# Shaping a minibinder for an NlpC/P60 family protein

The target is an NlpC/P60 family protein from Nonomuraea. Its binding site combines glycine-rich loops, exposed hydrophobic side chains and polar patches on nearby helices.

Target sequence: MKGRWTRTLIAAACAIACTFNGRSATGIIALRAALEMIGVPYSWGGGGVHGPGYGIGKGAKTKGFDCSGLAEYAYARAGALIGSTTQEQWRSGIQVQKELVEPGDLVFYDNEPQRAGPEHVGIAVDGEKMVHAPYTGAFVRVDRLEREDFLGVVRPGVGRAGLEV

Starting binder, 84 residues: QKSLLEQLSPEEQERDYRKLLQFLMKSGGKKPAAENEDLAEFFGLPPGYSFDPNDPKSKDAKGKSKALVAKLADDPEYQAFLAQ

A model of the two together, with the target as the first chain:
């Protein structure tokens, strides 16, 4: 009796997991990879697809991530290549309205929007929080998504099930 | 003697170049001297080198660092930025 019940519940759980294997699966995997890096030092110019790494300039002696290096790592773990810089990552997918942000979306910040490209990137945890590598001397952590310098949201990867490309 | 950059794999060198490029396109090479000095040292450029393309010292490259300066001068993304 219990065995048939348990197998039925396991089968249902597997089917639910399979039905989420689409648009949000990549973002969830990337978010999980970024959250696993909490506590890793910020390194200016550091990190990438292979994990934490030594940066450039003042980051040359610190093994860690800068903001775009963390995002690059996270999405590489999810099977996607989004580029190494915030400017590349800003162009790595579709722009999403802030109110429609989903876990794993890239969130961008820029204090000087009249200049080239975004200054900072994080990965949305939900509509209120993001995980990022903030600055030299800090560590990968969760902070508020809402900031005065908020620029926009990008969802990496184009093309959903049923879309024509 | 090899520069710090030459000790890296080609993949790592290209990634570091792209980080430098982002800095230059955001700052115009006019960020504080300490950051400029740290980057110049890392890339094997002479002391007092300037990343500001309007500064004559932006052409001061010697030995192994000439390739970097040439790469910047020929970079189409950077040249498009400078033309704005």

The binder lays its first helix across the site, while its second rests against target W44, I56 and their neighbors. All structures and outcomes here come from comparing computed predictions, not from measurement. Each round changes the running best, and its changes are carried forward only if they improve on it.

## The first helix and its flanking contacts

Problem: In round 1, L8R replaces a binder loop leucine with no lasting target contact. Is this variant predicted to bind worse than the starting design?

Solution: No, it is predicted to be better, and L8R is kept. R8 hydrogen-bonds to the backbone of target Y54, probably adding an anchor that leucine cannot offer.

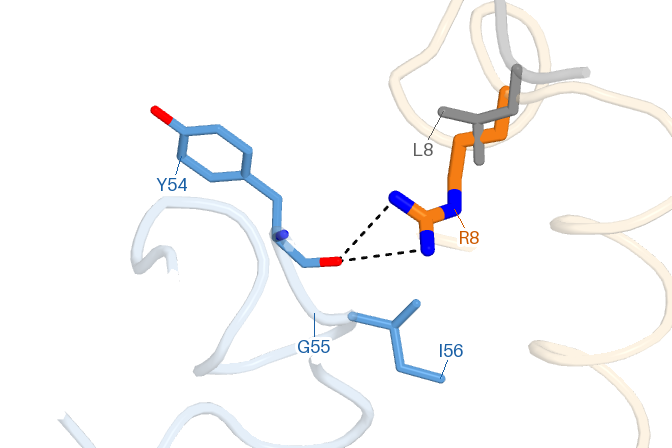
L8R beside target Y54, G55 and I56, with the old side chain gray, the new one orange and target residues blue. In every panel, a dashed line is a polar contact in that particular model; the text follows the consensus of the predictions, so the two can differ.

Problem: Round 2 tries K19Y+K26S. Binder K19 forms a salt bridge with target D66 and hydrogen-bonds to S68 and S84; binder K26 pairs with target D110 and bonds to nearby loop backbone. Do these changes hurt predicted binding?

Solution: Yes, severely, and both are dropped. The variant cannot be placed reliably on the target. Lost charge pairing or tyrosine's bulk could be responsible.

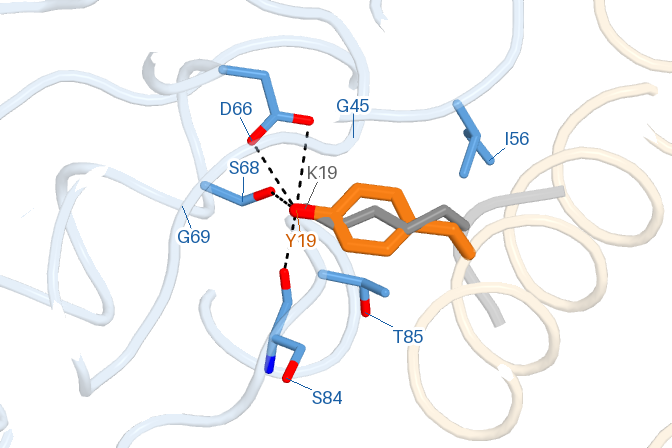
K19Y with target G45, D66, S68 and S84.

Problem: Binder R18 pairs with target E88, and binder D38 rests against target G57 and K58. If we introduce R18Q+D38A in round 3, should we expect improvement?

Solution: No, expect a steep decline, so the running best stands. No dependable binding arrangement emerges. Losing the salt bridge may matter, but neither change is tested alone.

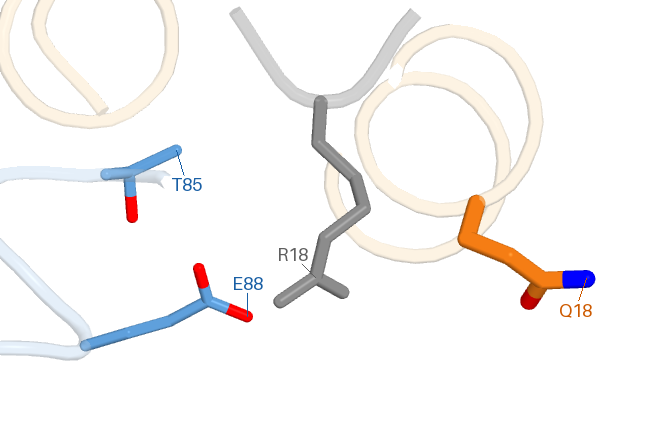
R18Q near target T85 and E88, with the variant laid onto the earlier design's pose.

Problem: Round 4 makes R15L. The binder's arginine pairs with target E72, hydrogen-bonds to the backbone of G45 and G47, and touches S84. Is the variant predicted to bind worse than the running best?

Solution: Yes, far worse, and R15 stays. The binder's placement becomes uncertain, plausibly because leucine can satisfy neither the acid nor the exposed backbone oxygens.

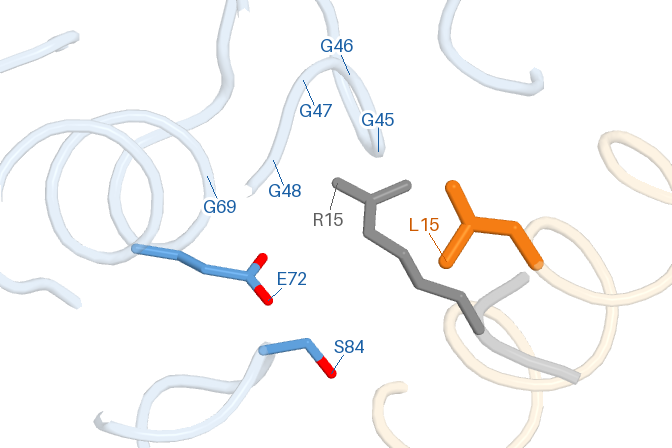
R15L with target G45, G47, E72 and S84.

Problem: Round 5 brings D16F+K31L. Binder D16 lies against target I56, while binder K31 sits in a loop without a regular partner. Does the pair hurt predicted binding?

Solution: No, it helps, and both are carried forward. F16 covers target G55 and I56, and binder R8 gains contacts with target Y54 and G55. Broader packing might contribute, though K31L could also act indirectly.

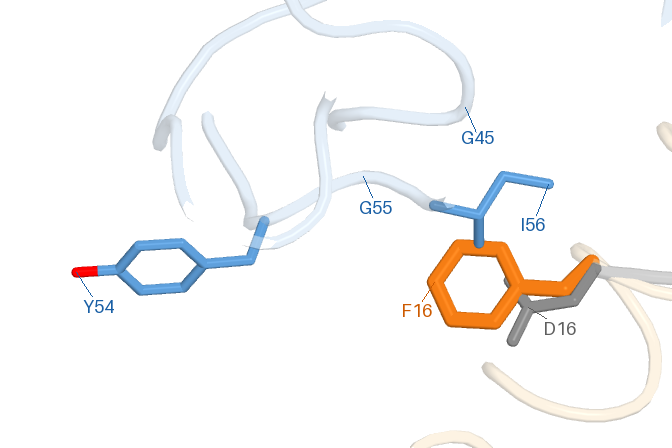
D16F beside target Y54, G55 and I56.

Problem: Binder R15 still holds target E72 and the G47 backbone. Should we expect R15Y, in round 6, to improve the binder?

Solution: No, expect a large decline, and the change is discarded. The modelled complex is again unreliable. Tyrosine can donate a hydrogen bond yet fails as leucine does, suggesting a need for arginine's charge and reach.

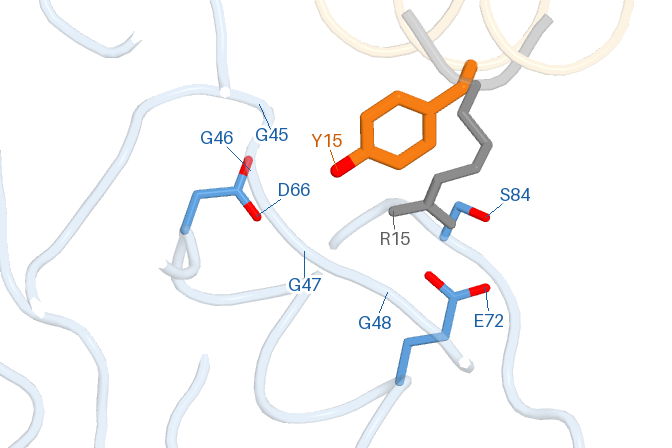
R15Y with target G45, G47, D66 and E72.

## The polar patch and neighboring loops

Problem: Round 7 tests Q22S+F43I. Binder Q22 hydrogen-bonds to target T85 and T86 and touches Q87; F43, on the binder's second helix, meets target I56. Is predicted binding worse than for the running best?

Solution: Yes, worse, so the pair is set aside. S22 reaches target T85 and Q87 but not T86, I43 has no stable contact, and binder R8 releases target Y54. Serine may be too short, though this round cannot separate the changes.

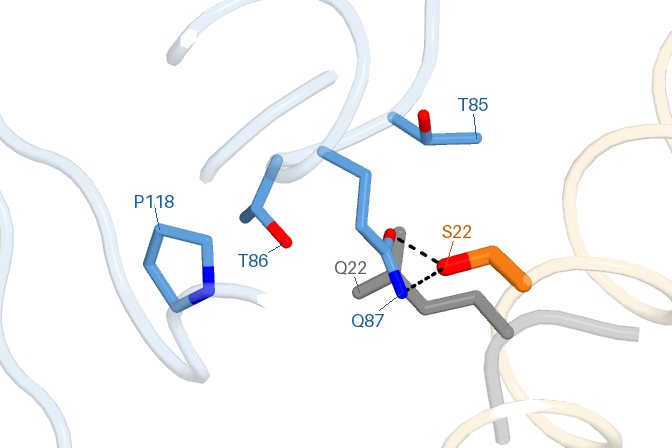
Q22S beside target T85, T86 and Q87.

Problem: Binder K26 pairs with target D110 and hydrogen-bonds to the backbone of E112, R115 and G117. Does K26Q, in round 8, hurt predicted binding?

Solution: No, it is essentially unchanged, and the running best stands. Q26 bonds to the backbone of target P118 and leans on E119, which may offset the lost lysine contacts.

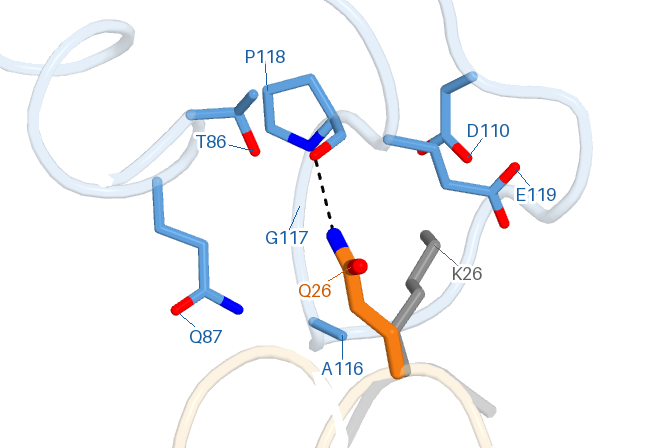
K26Q with target D110, G117, P118 and E119.

Problem: Binder K19 touches target G45 and makes polar contacts with D66, S68 and S84. If round 9 introduces K19L, should we expect a gain?

Solution: No, expect no meaningful change, so K19 remains. L19 nestles against target G45 and T85. That packing, with no charge to strip of water, may compensate for the missing salt bridge.

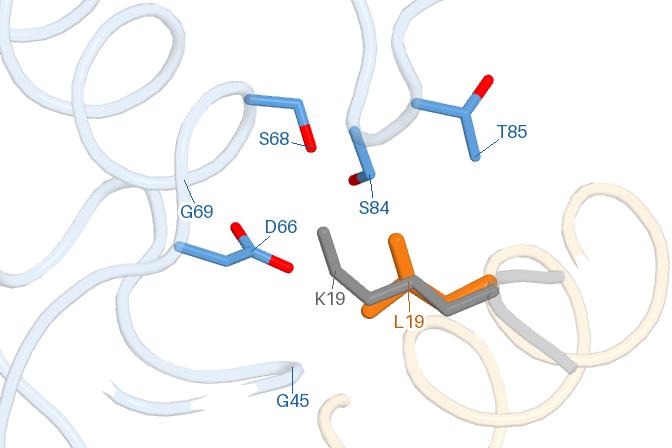
K19L among target G45, D66, S68 and T85.

Problem: Round 10 combines F23P+K26N. Binder F23 rests on target W44, and binder K26 engages target D110 and the loop beyond. Is this variant predicted to bind worse?

Solution: Yes, much worse, and neither change is kept. There is no trustworthy placement from which to read contacts. Proline may disrupt the first helix while removing aromatic packing, but K26N could share the blame.

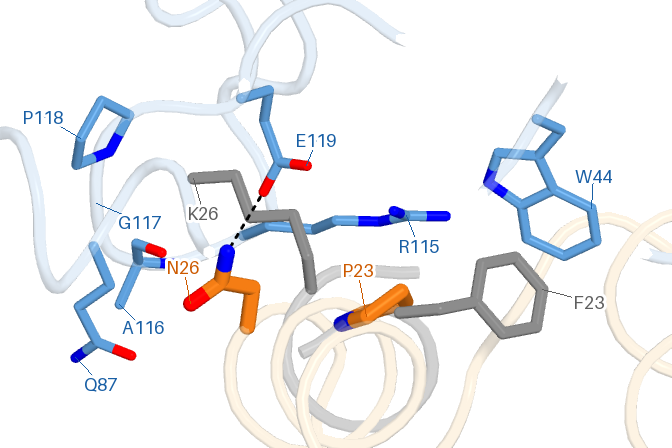
F23P+K26N with target W44, R115, P118 and E119.

Problem: Round 11 applies F16D+K26Q. Binder F16 covers target G55 and I56, and binder K26 pairs with target D110. Does the combination hurt predicted binding?

Solution: No, it helps, and both enter the running best. D16 touches target I56, while Q26 hydrogen-bonds to target T86 and the backbone of P118 and E119. Binder M25 also meets target Q87. Since K26Q alone is neutral, restoring aspartate appears useful, at least alongside glutamine.

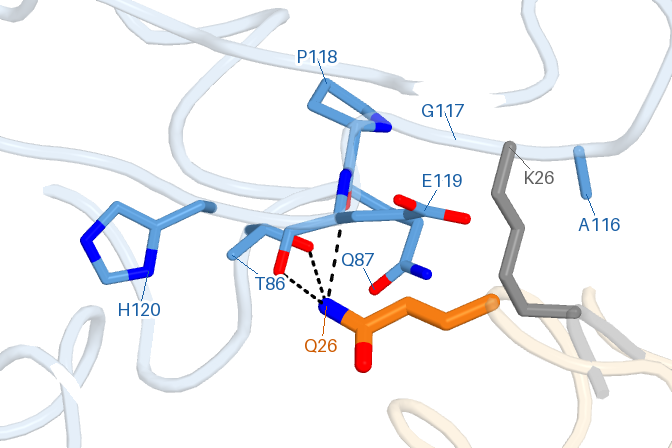
K26Q with target T86, Q87, P118 and E119.

Problem: Q84, the binder's terminal residue, only grazes target Q114, R115 and A116. Should we expect Q84M to improve the binder in round 12?

Solution: No, expect much the same result, and Q84 stays. Methionine merely brushes target A116, so this position is probably too peripheral to matter much.

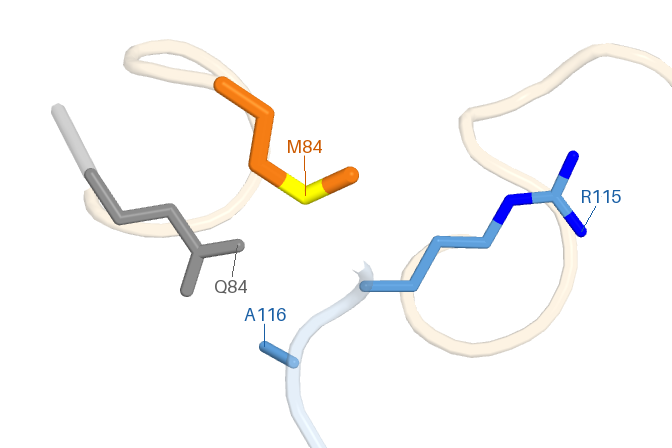
Q84M near target R115 and A116, with the old binder laid onto the new pose.

Problem: Round 13 makes D16T+Q22H. Binder D16 touches target I56, and binder Q22 now hydrogen-bonds to target D66, S68, T86 and Q87. Is the variant predicted to bind worse than the running best?

Solution: Yes, by a wide margin, and it is dropped. T16 still meets target I56, but H22 retains only target T85 and Q87. A rigid ring may fit this polar network poorly, although threonine could also be costly.

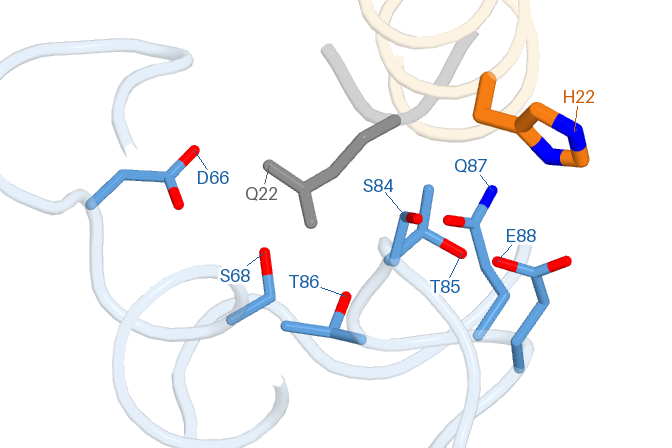
Q22H among target D66, S68, T85, T86 and Q87.

Problem: Binder D16 and M25, both on the first helix, lie against target I56 and Q87 respectively. Does D16L+M25A, in round 14, hurt predicted binding?

Solution: Yes, badly, so both residues stay as they are. L16 contacts target G45 and I56, whereas A25 scarcely reaches target Q87. Losing methionine's packing or aspartate's charge could explain the decline.

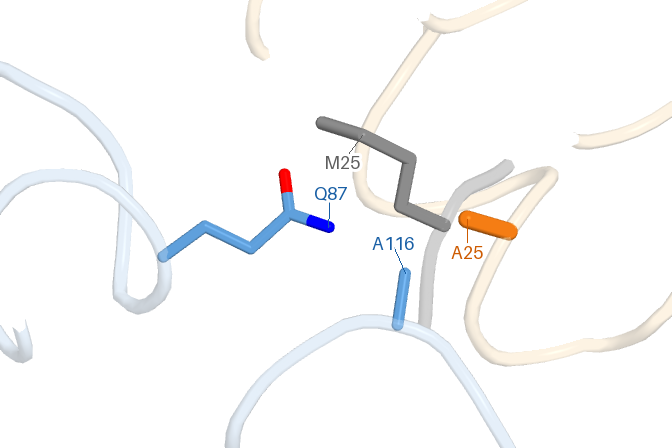
M25A beside target Q87 and A116.

## The hydrophobic patch and its glycine-rich rim

Problem: Binder L20 lightly brushes target I56, and binder F23 sits against target W44. If we introduce L20A+F23K in round 15, should we expect improvement?

Solution: No, expect a sharp decline, and neither is adopted. A20 and K23 keep those same neighbors, but binder R8 loses contacts with target Y54 and G55. Lysine is probably a poorer partner for tryptophan, and alanine may leave a gap.

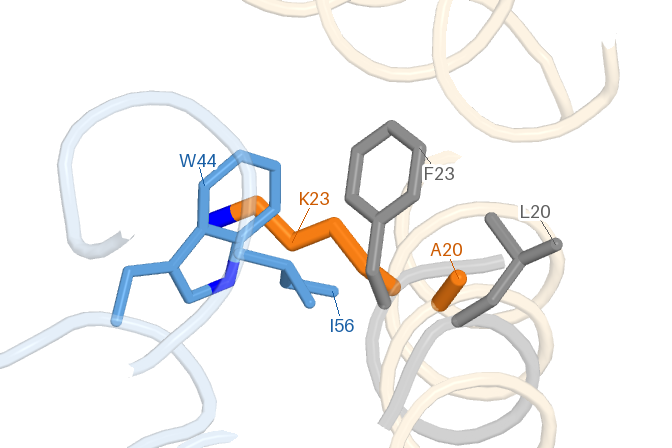
L20A+F23K with target W44 and I56.

Problem: Round 16 tries F43I alone, replacing the binder's second-helix ring that touches target I56. Is this variant predicted to bind worse?

Solution: No, it is predicted to be better and becomes the running best. I43 makes no persistent target contact, but binder L20 settles against target I56, and binder R8 and Q22 gain hydrogen bonds to target Y54 and T86 respectively. A smaller side chain may let the first helix seat better. This points toward Q22S as the liability in round 7, though the backgrounds differ.

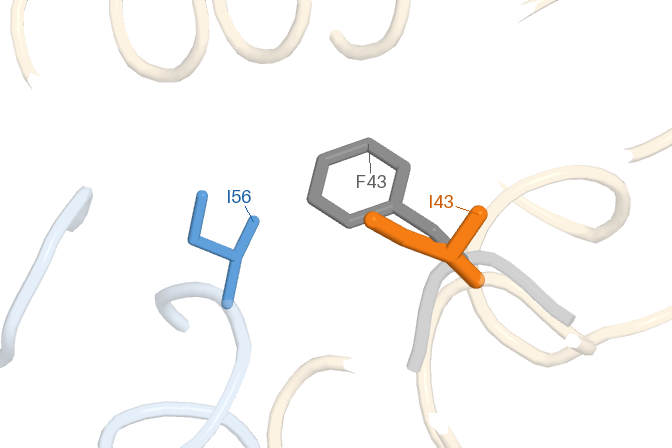
F43I near target I56.

Problem: E11, early in the binder's first helix, hydrogen-bonds to target H50. Does E11T hurt predicted binding in round 17?

Solution: Yes, greatly, and E11 is retained. T11 finds no regular target partner. It is probably too short to reach the histidine, and its branched side chain is less suited to a helix.

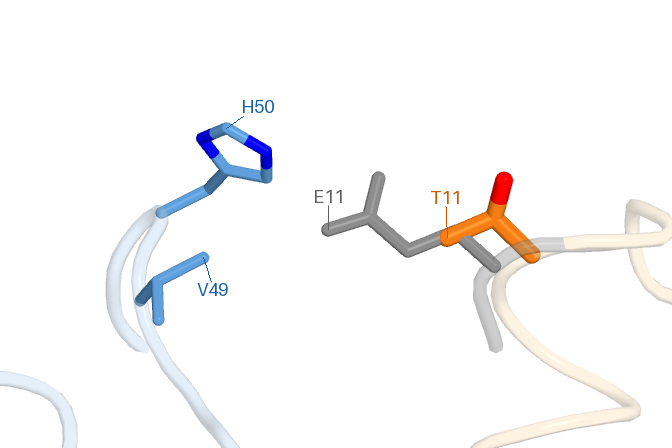
E11T beside target V49 and H50.

Problem: Binder D16 rests against target I56. If round 18 lengthens it by one carbon with D16E, should we expect improvement?

Solution: No, expect a large decline, so D16 stays. E16 still touches target I56; binder R8 loses its bond to target Y54, while binder R18 gains one to target S84. These small shifts do not explain so large an effect.

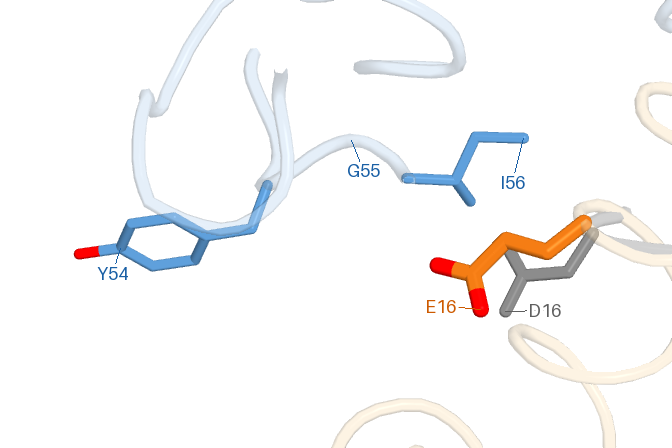
D16E with target Y54, G55 and I56.

## The whole interface

The overall best is the round 16 design, L8R+K26Q+K31L+F43I relative to the start. It is predicted to bind far better than the starting binder, with a confidently modelled interface.

Final sequence: QKSLLEQRSPEEQERDYRKLLQFLMQSGGKLPAAENEDLAEFIGLPPGYSFDPNDPKSKDAKGKSKALVAKLADDPEYQAFLAQ

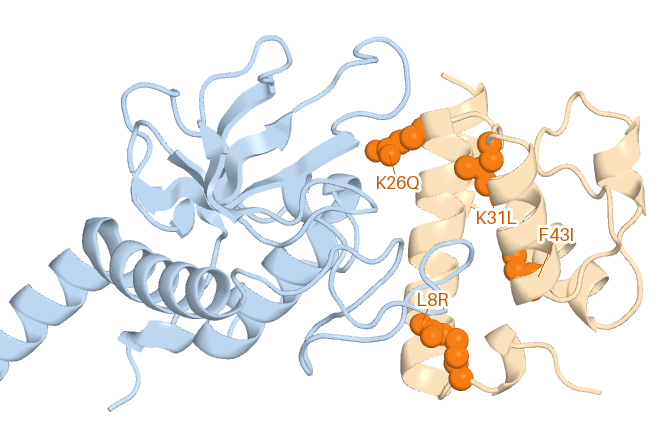
The final complex, with the target pale blue, the binder pale orange and side chains that differ from the start as orange spheres.

The predictions favor a first helix whose long polar side chains reach both target side chains and exposed backbone. Single changes argue most clearly for arginine at binder position 15, facing target E72 and G47, and glutamate at 11, facing target H50. In the binder's preceding loop, arginine at 8 holds the backbone of target Y54 and G55.

Paired changes suggest, less firmly, keeping binder R18 opposite target E88, binder Q22 and M25 near target T85 to Q87, and hydrophobic binder L20 and F23 over target I56 and W44. Binder L39 and F42 also cover that hydrophobic patch but are untested.

Elsewhere on the binder, the predictions favor isoleucine over phenylalanine at 43, and aspartate at 16 together with glutamine at 26. Position 19 accepts lysine or leucine, position 84 tolerates methionine, and the contribution of L31 is unresolved.

They disfavor leucine or tyrosine at binder position 15, threonine at 11 and even the conservative glutamate at 16. On the weaker evidence of paired changes, they also warn against serine or histidine at 22 and proline or lysine at 23.